# Designing an antibody against 4a-hydroxytetrahydrobiopterin dehydratase

The target is bacterial 4a-hydroxytetrahydrobiopterin dehydratase: MEPWQETKNGLVKVFKLRNFLKAIDFVNDVAKIAEAQKHHPDILLHSYNQVKITSITHEEGEITCKDYDLAKEIDLLLQK

The starting antibody Fv, numbered sequentially along each chain: VH: EVKLLESGPGLVQPSQTLSLTCTVSGFSITRYYMSWVRQPPGKGLEWIAAIDKSGTTYYNSALKSRLSINRDTSKSQVFLKMNSLQTEDTAIYFCTRGVDSTSLSYWGPGTMVTVSS VL: DIQMTQSPPSLSASLGDKVTITCQASQDIRSRFAWYQQKPGKAPRQLIRYATFLRLGTPSRFSGSGSGRDFSFSISNVASEDIASYYCLQGYSGFTFGAGTKLEIK

Predicted starting complex, target first:
Amino acid sequence: MEPWQETKNGLVKVFKLRNFLKAIDFVNDVAKIAEAQKHHPDILLHSYNQVKITSITHEEGEITCKDYDLAKEIDLLLQK
Amino acid sequence: EVKLLESGPGLVQPSQTLSLTCTVSGFSITRYYMSWVRQPPGKGLEWIAAIDKSGTTYYNSALKSRLSINRDTSKSQVFLKMNSLQTEDTAIYFCTRGVDSTSLSYWGPGTMVTVSS
Amino acid sequence: DIQMTQSPPSLSASLGDKVTITCQASQDIRSRFAWYQQKPGKAPRQLIRYATFLRLGTPSRFSGSGSGRDFSFSISNVASEDIASYYCLQGYSGFTFGAGTKLEIK
């Protein structure tokens, strides 16, 4: 599993799922976390089974604890 | 471009008051935590004071009785005042910026303060 | 007050080694924790933030792990440019640095 990358545009990670339906399931699971935390990433499903998550705190123009908290919860989705 | 620059007296005598200024450019000091960190020659880093986005101040408990941190937002400056200097206060003093309490991510080059008679 | 116990105080390593530095907090600080590198005569540079996240520009041979009270920092494939002192920092309540670890290459 690749680590999250800090970029000028935010905290970024690409997740590769088994297939398109699993990628959709993952997107919906990320959406639930985002709603619970009231902090929403950019979510891009592309290339059949890849989901790119980008999180930044727009009101600050920077990566903050909100982004790191979101990232940690998203990583937990893939641990069973 | 984010820049921080410390300035101060260099040499001071024991019992005197230290006054340091951190002048910044490239950002507004009201959007970040601003901190002072010192390092005695050959020793480790010691955080001494911070001022948060709202102007609330925080101090290292061992030094609190001698410290004051303030800012002037119109001049983009953060100030540190330390009373009753002793030779043990000899150190490089760094100004730092963080976005939240987990992050002292931008540092000035530091200014040397020597306390000696 | 939160105390940070960093060990070891110094390390000597050969090029290509893996080294590990640890910090222990006196209470649960969740992941409000960072690692810094300081080369002689320079200001510290933040390498890792929020315990495990590499800052932009930090080489991938650096890693951090842990949460709560126990934190670890590793350099795989140590290089000559890694000669420096390393400090942990808690930012849960105020700020507290560990005492530092000096890394030398033999």
């Amino acid at each position: 599993m690749e680590p999250w990358q800090e970029t000028k545009n935010g905290l970024v990670k690409v997740f590769k799922l088994r297939n398109f339906l699993k990628a959709i399931d993952f997107v919906n699971d990320v959406a639930k976390i985002a709603e619970a935390q009231k902090h929403h990433p950019d979510i891009l499903l592309h290339s059949y089974n890849q989901v790119k998550i980008t999180s930044i705190t727009h009101e600050e123009g920077e990566i903050t604890c909100k982004d790191y908290d979101l990232a940690k919860e998203i990583d937990l989705l893939l641990q069973k | 471009e984010v820049k921080l620059l410390e300035s101060g007296p260099g040499l001071v005598q024991p019992s005197q008051t230290l006054s340091l200024t951190c002048t910044v450019s490239g950002f507004s000091i009201t959007r970040y935590y601003m901190s002072w960190v010192r390092q005695p020659p050959g020793k480790g880093l010691e955080w001494i004071a911070a001022i948060d986005k709202s102007g609330t101040t925080y101090y290292n408990s061992a030094l609190k009785s001698r410290l004051s941190i303030n800012r002037d937002t119109s001049k983009s400056q953060v100030f540190l005042k330390m009373n009753s200097l002793q030779t043990e206060d000899t150190a490089i003093y760094f100004c730092t910026r963080g976005v939240d309490s987990t992050s002292l991510s931008y540092w000035g080059p530091g200014t040397m303060v020597t306390v000696s008679s | 007050d939160i105390q940070m116990t960093q060990s070891p105080p110094s390390l000597s390593a050969s090029l290509g080694d893996k080294v590990t530095i640890t910090c222990q907090a006196s209470q649960d600080i969740r992941s409000r924790f960072a690692w810094y590198q300081q080369k002689p005569g320079k200001a510290p540079r933040q390498l890792i933030r929020y315990a495990t996240f590499l800052r932009l520009g930090t080489p991938s041979r650096f890693s951090g792990s842990g949460s709560g009270r126990d934190f670890s920092f590793s350099i795989s494939n140590v290089a000559s440019e890694d000669i420096a002192s390393y400090y942990c920092l808690q930012g849960y309540s105020g700020f507290t640095f560990g005492a530092g670890t000096k890394l030398e290459i033999k």

All structures and outcomes here are computed predictions, not measurements.

## Variant 1

Problem: Does light-chain Arg32Phe cost any predicted binding?

Solution: No, it holds about level, and the starting design remains the incumbent. Both side chains pack against target Cys65 from CDR-L1, so that contact apparently needs no charge.

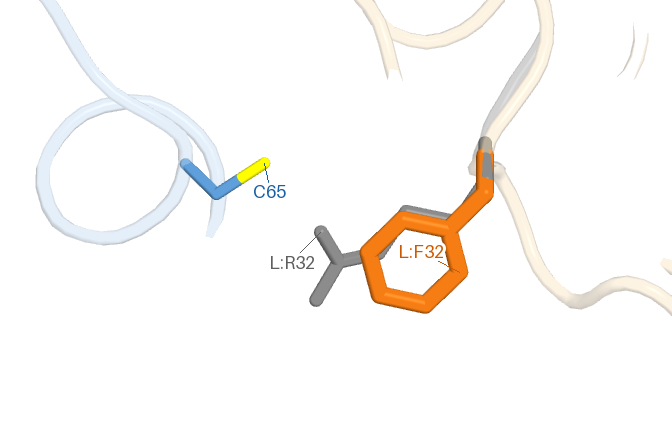
Light-chain Arg32Phe beside target Cys65, with the old side chain gray, the new one orange and target residues blue. Only one of the repeated predictions is pictured each time, with dashes for its possible hydrogen bonds; the text counts only contacts that most of the models share.

## Variant 2

Problem: Gain, loss or no change from light-chain Arg32Gln with Arg55Lys?

Solution: A predicted loss. The arginines pack on target Cys65 and form a salt bridge with target Glu6, respectively. The variant has no reliable modelled pose, so neither mutation can be singled out.

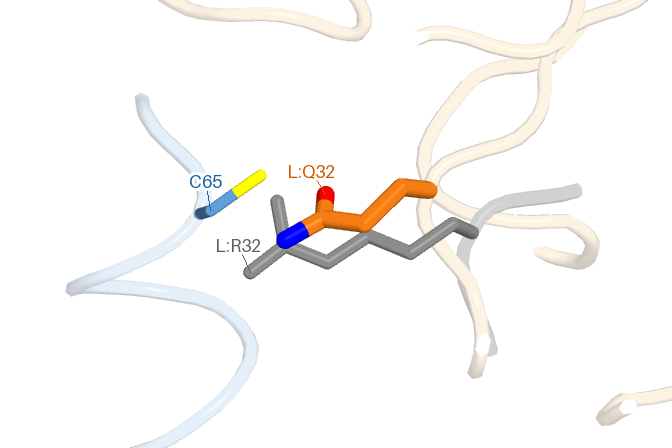
Light-chain Arg32Gln beside target Cys65.

## Variant 3

Problem: Which way does heavy-chain Tyr32Lys move predicted binding?

Solution: Sharply upward, making this the incumbent. The CDR-H1 tyrosine packs against and hydrogen-bonds to target Glu62. Lysine forms salt bridges with both Glu60 and Glu62 and hydrogen-bonds to the Glu60 backbone. A flexible positive side chain seems well suited to this acidic patch.

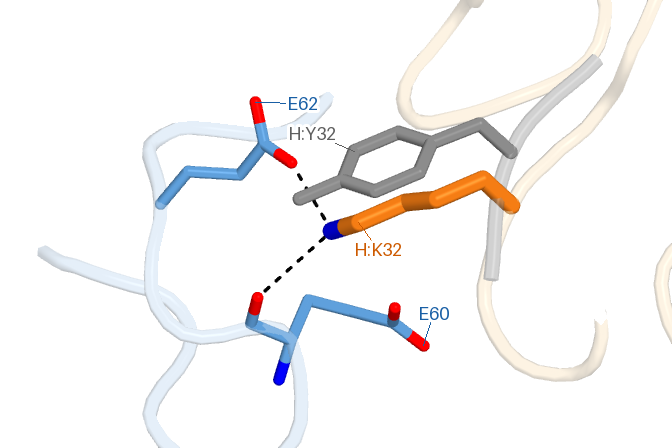
Heavy-chain Tyr32Lys with target Glu60 and Glu62.

## Variant 4

Problem: Is a colleague right to expect weaker binding from heavy-chain Arg31Lys with light-chain Tyr50Leu?

Solution: Yes, predicted binding is far weaker. In the incumbent, Arg31 hydrogen-bonds to the target's Glu59 backbone, while Tyr50 lies against target Cys65, Tyr68 and Lys72 and hydrogen-bonds to Asp69. No dependable pose emerges to show which change matters.

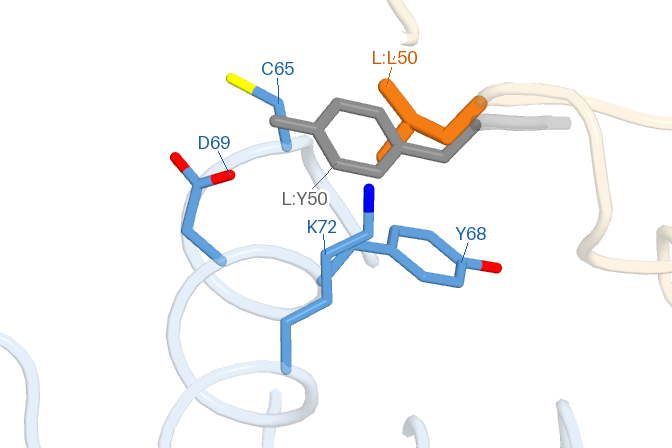
Light-chain Tyr50Leu with target Cys65, Tyr68, Asp69 and Lys72.

## Variant 5

Problem: Does heavy-chain Arg97Glu outperform the incumbent?

Solution: No, it is predicted to underperform. The salt bridge from CDR-H3 to target Glu62 disappears, and heavy-chain Lys32 also loses its hold on target Glu60. The acidic patch probably repels the new negative charge.

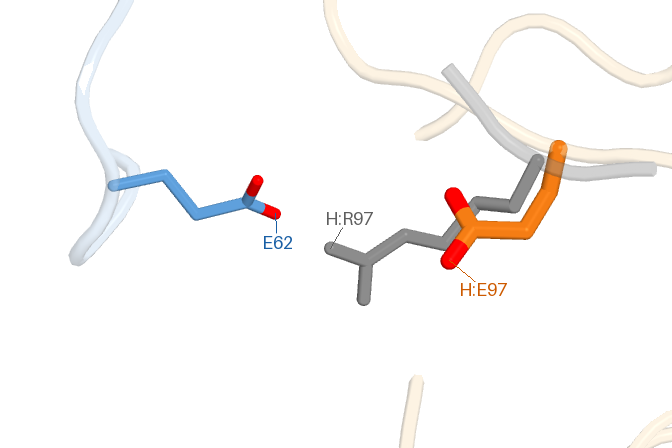
Heavy-chain Arg97Glu beside target Glu62.

## Variant 6

Problem: Do heavy-chain Asp100Thr and Tyr106Arg cost us anything?

Solution: Yes, a great deal of predicted binding. Asp100 packs on target Cys65 and hydrogen-bonds to its backbone, whereas threonine only grazes it. Position 106 goes from brushing target Glu62 to no stable contact. The lost hydrogen bond is a plausible cause, though the mutations are not tested separately.

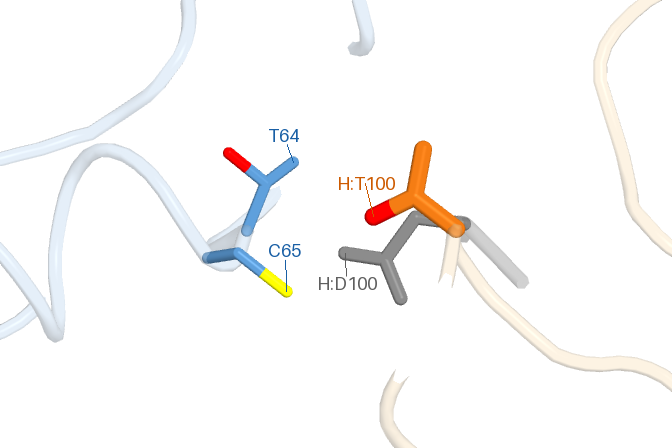
Heavy-chain Asp100Thr with target Thr64 and Cys65.

## Variant 7

Problem: Gain, loss or no change from light-chain Tyr50Ile?

Solution: A predicted loss. Isoleucine keeps the packing on target Tyr68 but gives up Cys65, Lys72 and the Asp69 hydrogen bond. New packing by light-chain Arg55 and Leu56 on target Glu6 apparently cannot compensate.

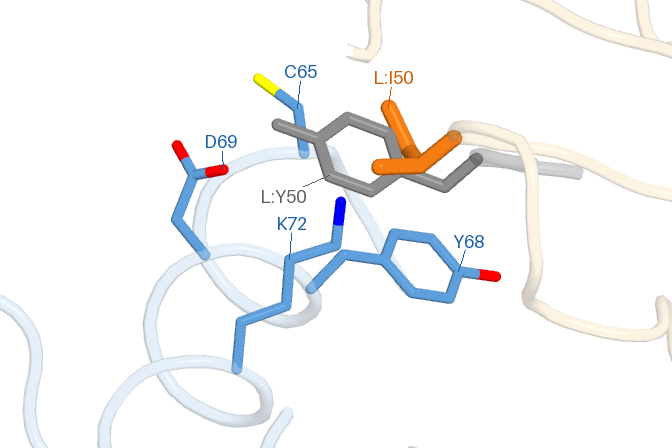
Light-chain Tyr50Ile with target Cys65, Tyr68, Asp69 and Lys72.

## Variant 8

Problem: In which direction does light-chain Phe53His shift binding?

Solution: Steeply downward, by prediction. This CDR-L2 phenylalanine nestles among target Trp4, Leu11, Tyr68 and Ala71. Histidine retains only Tyr68, and light-chain Tyr50 slips off target Cys65. A smaller, polar ring likely suits this hydrophobic patch poorly.

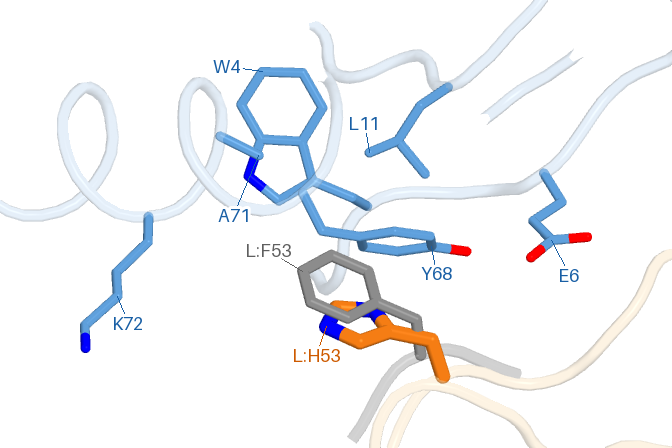
Light-chain Phe53His with target Trp4, Leu11, Tyr68 and Ala71.

## Variant 9

Problem: A colleague expects heavy-chain Tyr106Trp with light-chain Tyr50Phe to weaken binding. Does the prediction agree?

Solution: It does. Phe50 preserves the ring's packing but lacks the hydroxyl that bonds to target Asp69, and Trp106 loses the faint touch on target Glu62. Heavy-chain Lys32 also drops its salt bridge to target Glu60. These losses may outweigh new contacts between light-chain Leu56 and target Glu6.

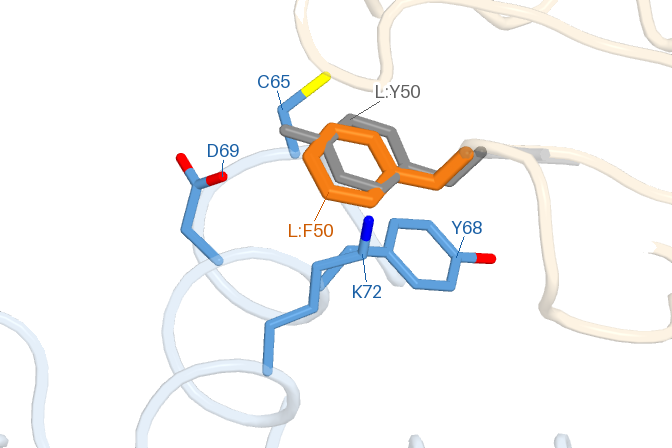
Light-chain Tyr50Phe with target Cys65, Tyr68, Asp69 and Lys72.

## Variant 10

Problem: Do heavy-chain Lys32His and Asp100Gln, with light-chain Tyr50Trp and Leu54Tyr, beat the incumbent?

Solution: No, they are predicted to fall far short. They replace the residues gripping target Glu60, Glu62, Cys65 and Asp69, along with a leucine that hardly reaches target Glu6. Without a trustworthy pose, the cause stays open.

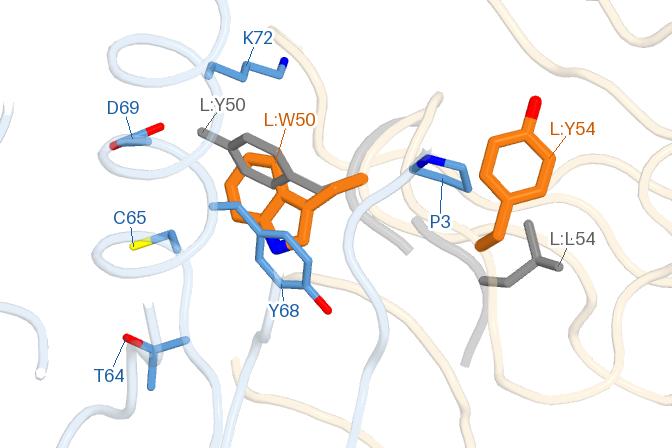
Light-chain Tyr50Trp and Leu54Tyr with target residues including Cys65, Tyr68, Asp69 and Lys72.

## Variant 11

Problem: Is there a cost to heavy-chain Val99Pro with light-chain Tyr50Gly?

Solution: No, predicted binding improves greatly, and this becomes the incumbent. Proline keeps valine's packing on target Glu62 and Thr64 but leaves Glu60, as does the heavy-chain Lys32 salt bridge. Gly50 trades the tyrosine's contacts for a backbone hydrogen bond to target Lys72.

Nearby light-chain residues gain contacts: Ser31 packs on target Lys72, Arg49 packs on target Ile63, and Arg32 forms a salt bridge with target Asp69. Removing the side chain may make room that isoleucine does not, and proline may stiffen CDR-H3, but neither mutation is tested alone.

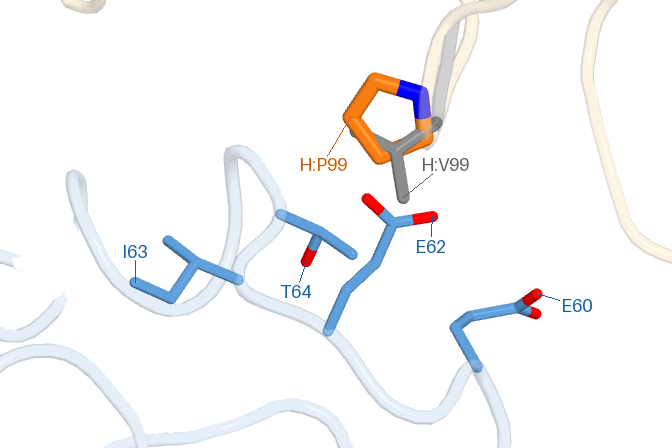
Heavy-chain Val99Pro with target Glu60, Glu62, Ile63 and Thr64.

## Variant 12

Problem: Gain, loss or no change from light-chain Phe53Leu?

Solution: A large predicted loss. Leucine reaches target Leu11 and Tyr68 but misses Trp4, Ala71 and Lys72. Taken with the histidine result, this suggests the patch needs a ring that is both broad and nonpolar.

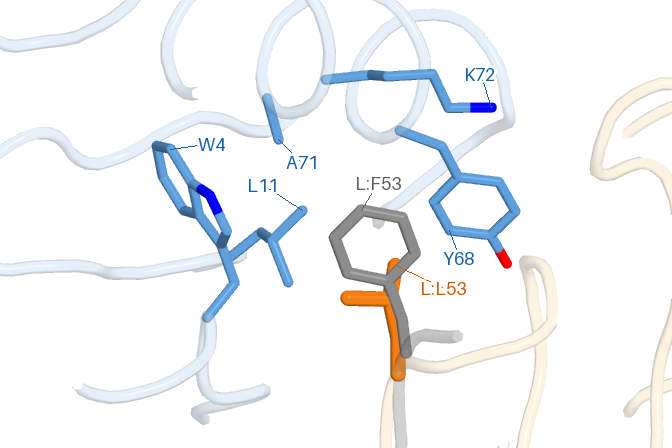
Light-chain Phe53Leu with target Trp4, Leu11, Tyr68, Ala71 and Lys72.

## Variant 13

Problem: Which way does heavy-chain Thr102Val move binding?

Solution: Far downward, by prediction. Threonine packs on target Cys65, while the similarly sized valine scarcely meets it. The hydroxyl may help shape CDR-H3, but the contacts alone do not explain so large a drop.

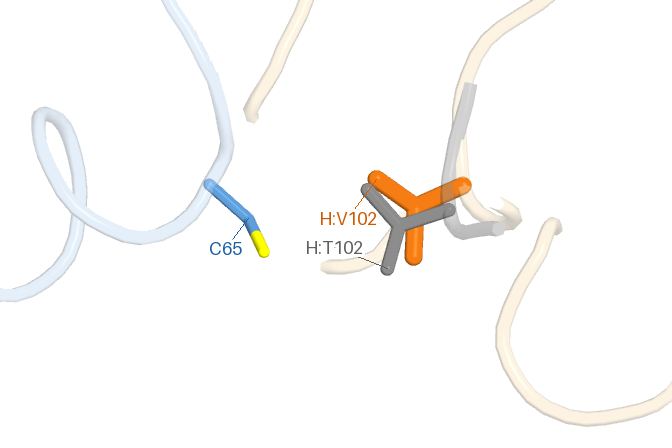
Heavy-chain Thr102Val beside target Cys65.

## Variant 14

Problem: Is a colleague right to expect poorer binding from heavy-chain Arg31Tyr and Pro99Thr with light-chain Arg32Ser and Leu56Gly?

Solution: Yes, predicted binding is much poorer. The original residues contact target Glu59, Glu62, Thr64, Cys65, Asp69 and Glu6. Changing them together leaves no credible pose and no way to apportion the loss.

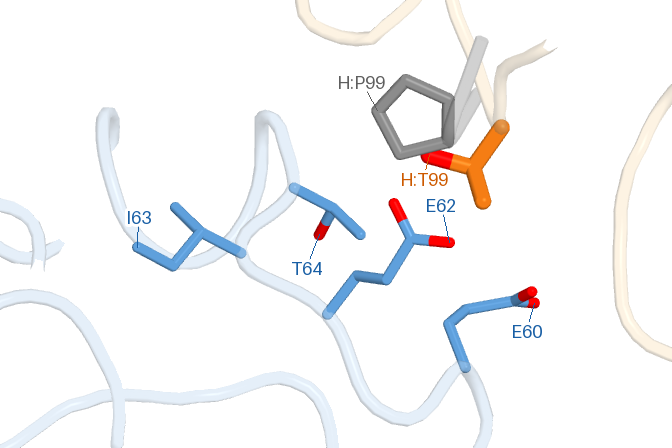
Heavy-chain Pro99Thr with target Glu60, Glu62, Ile63 and Thr64.

## Variant 15

Problem: Do light-chain Arg30Gly and Leu54Ala outperform the incumbent?

Solution: No, predicted performance is on par, so the incumbent stays. Glycine gives up a marginal contact with target Asp69, and alanine, like leucine, only skims target Glu6. Neither side chain appears to contribute much here.

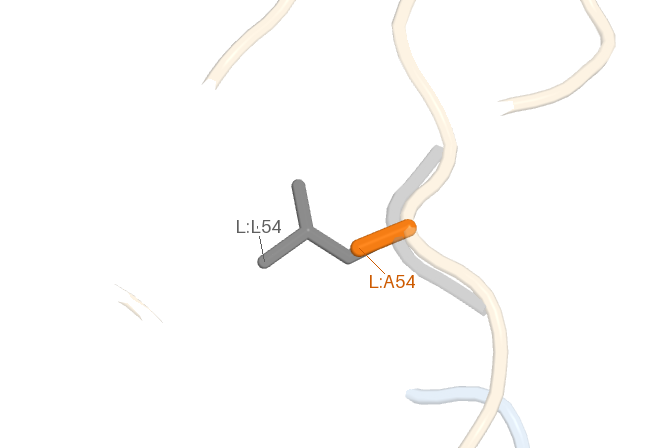
Light-chain Leu54Ala, with no target residue close enough to draw.

## Variant 16

Problem: Do heavy-chain Lys32Tyr, Lys53Ser, Asp100Trp and Tyr106Lys cost any binding?

Solution: Yes, the predicted cost is large. Gone are the lysines pairing with target Glu62 and Glu60 and the aspartate bonding to target Cys65; Tyr106 has little contact to lose. Weaker charge pairing could contribute, but the pose is too uncertain to tell.

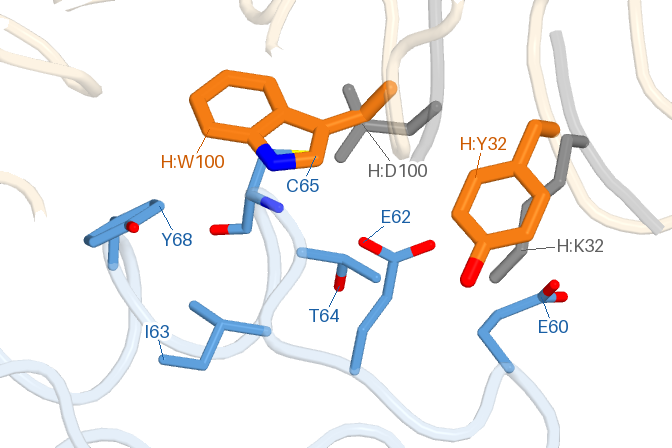
Heavy-chain Asp100Trp and Lys32Tyr, laid onto the earlier design's pose, with target residues including Glu60, Glu62 and Cys65.

## Variant 17

Problem: Gain, loss or no change from heavy-chain Lys53His with light-chain Arg49Trp, Leu54Tyr and Arg55Asn?

Solution: A large predicted loss. Lys53 in CDR-H2 pairs with target Glu60, and both arginines pair with target Glu6, which Leu54 just brushes. Removing these charges together may be too much, though no reliable pose confirms it.

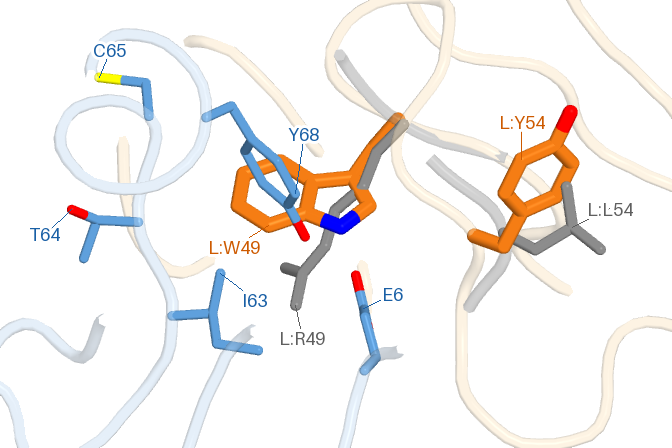
Light-chain Arg49Trp and Leu54Tyr, laid onto the earlier design's pose, with target residues including Glu6, Ile63 and Tyr68.

## Variant 18

Problem: In which direction does binding move with heavy-chain Leu104Ile and light-chain Arg49Val, Leu54Ala and Gly94Leu?

Solution: Upward, by prediction, giving a new incumbent. At framework position 49, valine keeps the packing on target Tyr68 but sheds arginine's hydrogen bond to it, the Glu6 salt bridge and the Ile63 contact. Position 54 stays marginal, and positions 104 and 94 make no stable contact before or after. Light-chain Thr52 gains a hydrogen bond to target Lys72, but the contacts do not clearly explain the improvement.

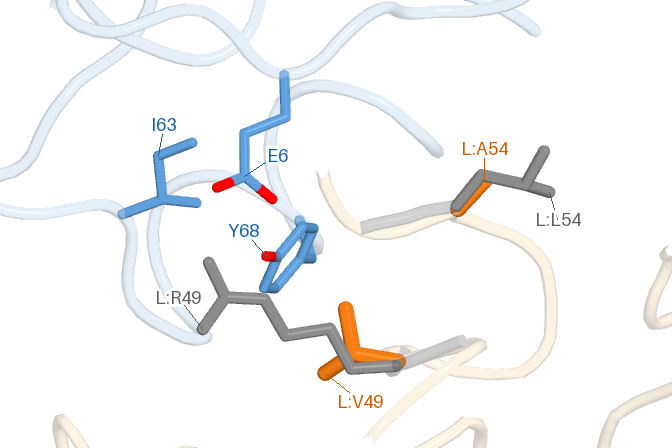
Light-chain Arg49Val and Leu54Ala with target Glu6, Ile63 and Tyr68.

## What this target wants from a binder

The best design combines variants 3, 11 and 18. It has a confidently modelled interface and is predicted to bind far better than the start.

Its sequence: VH: EVKLLESGPGLVQPSQTLSLTCTVSGFSITRKYMSWVRQPPGKGLEWIAAIDKSGTTYYNSALKSRLSINRDTSKSQVFLKMNSLQTEDTAIYFCTRGPDSTSISYWGPGTMVTVSS VL: DIQMTQSPPSLSASLGDKVTITCQASQDIRSRFAWYQQKPGKAPRQLIVGATFARLGTPSRFSGSGSGRDFSFSISNVASEDIASYYCLQGYSLFTFGAGTKLEIK

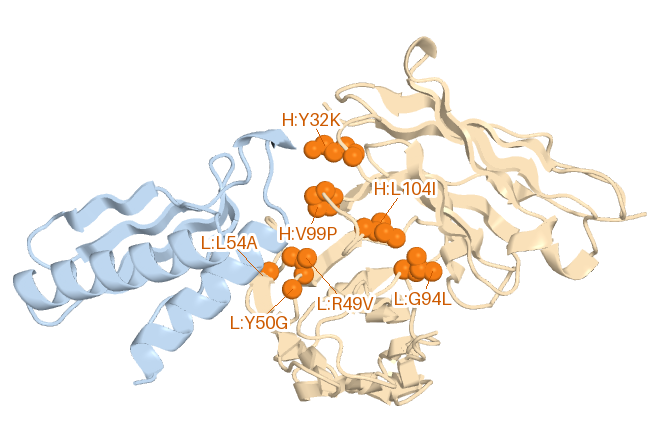
The final complex, with the target pale blue, the binder pale orange and side chains that differ from the start as orange spheres.

The predictions favor positive side chains facing target Glu60 and Glu62, supplied by heavy-chain Arg31, Lys32, Lys53 and Arg97. Light-chain Arg30 and Arg32 similarly meet target Asp69, though Arg30 looks dispensable, and light-chain Arg55 meets target Glu6.

They also favor a broad, nonpolar ring at light-chain 53, where phenylalanine covers target Trp4, Leu11, Tyr68, Ala71 and Lys72. Small polar residues, heavy-chain Asp100 and Thr102, suit target Cys65. Heavy-chain Pro99 and light-chain Gly50 are favored as a pair, with Gly50 and light-chain Thr52 hydrogen-bonding to target Lys72.

The predictions argue against a negative charge at heavy-chain 97, valine at heavy-chain 102, histidine or leucine at light-chain 53, isoleucine at light-chain 50, and stripping away several charged contacts at once.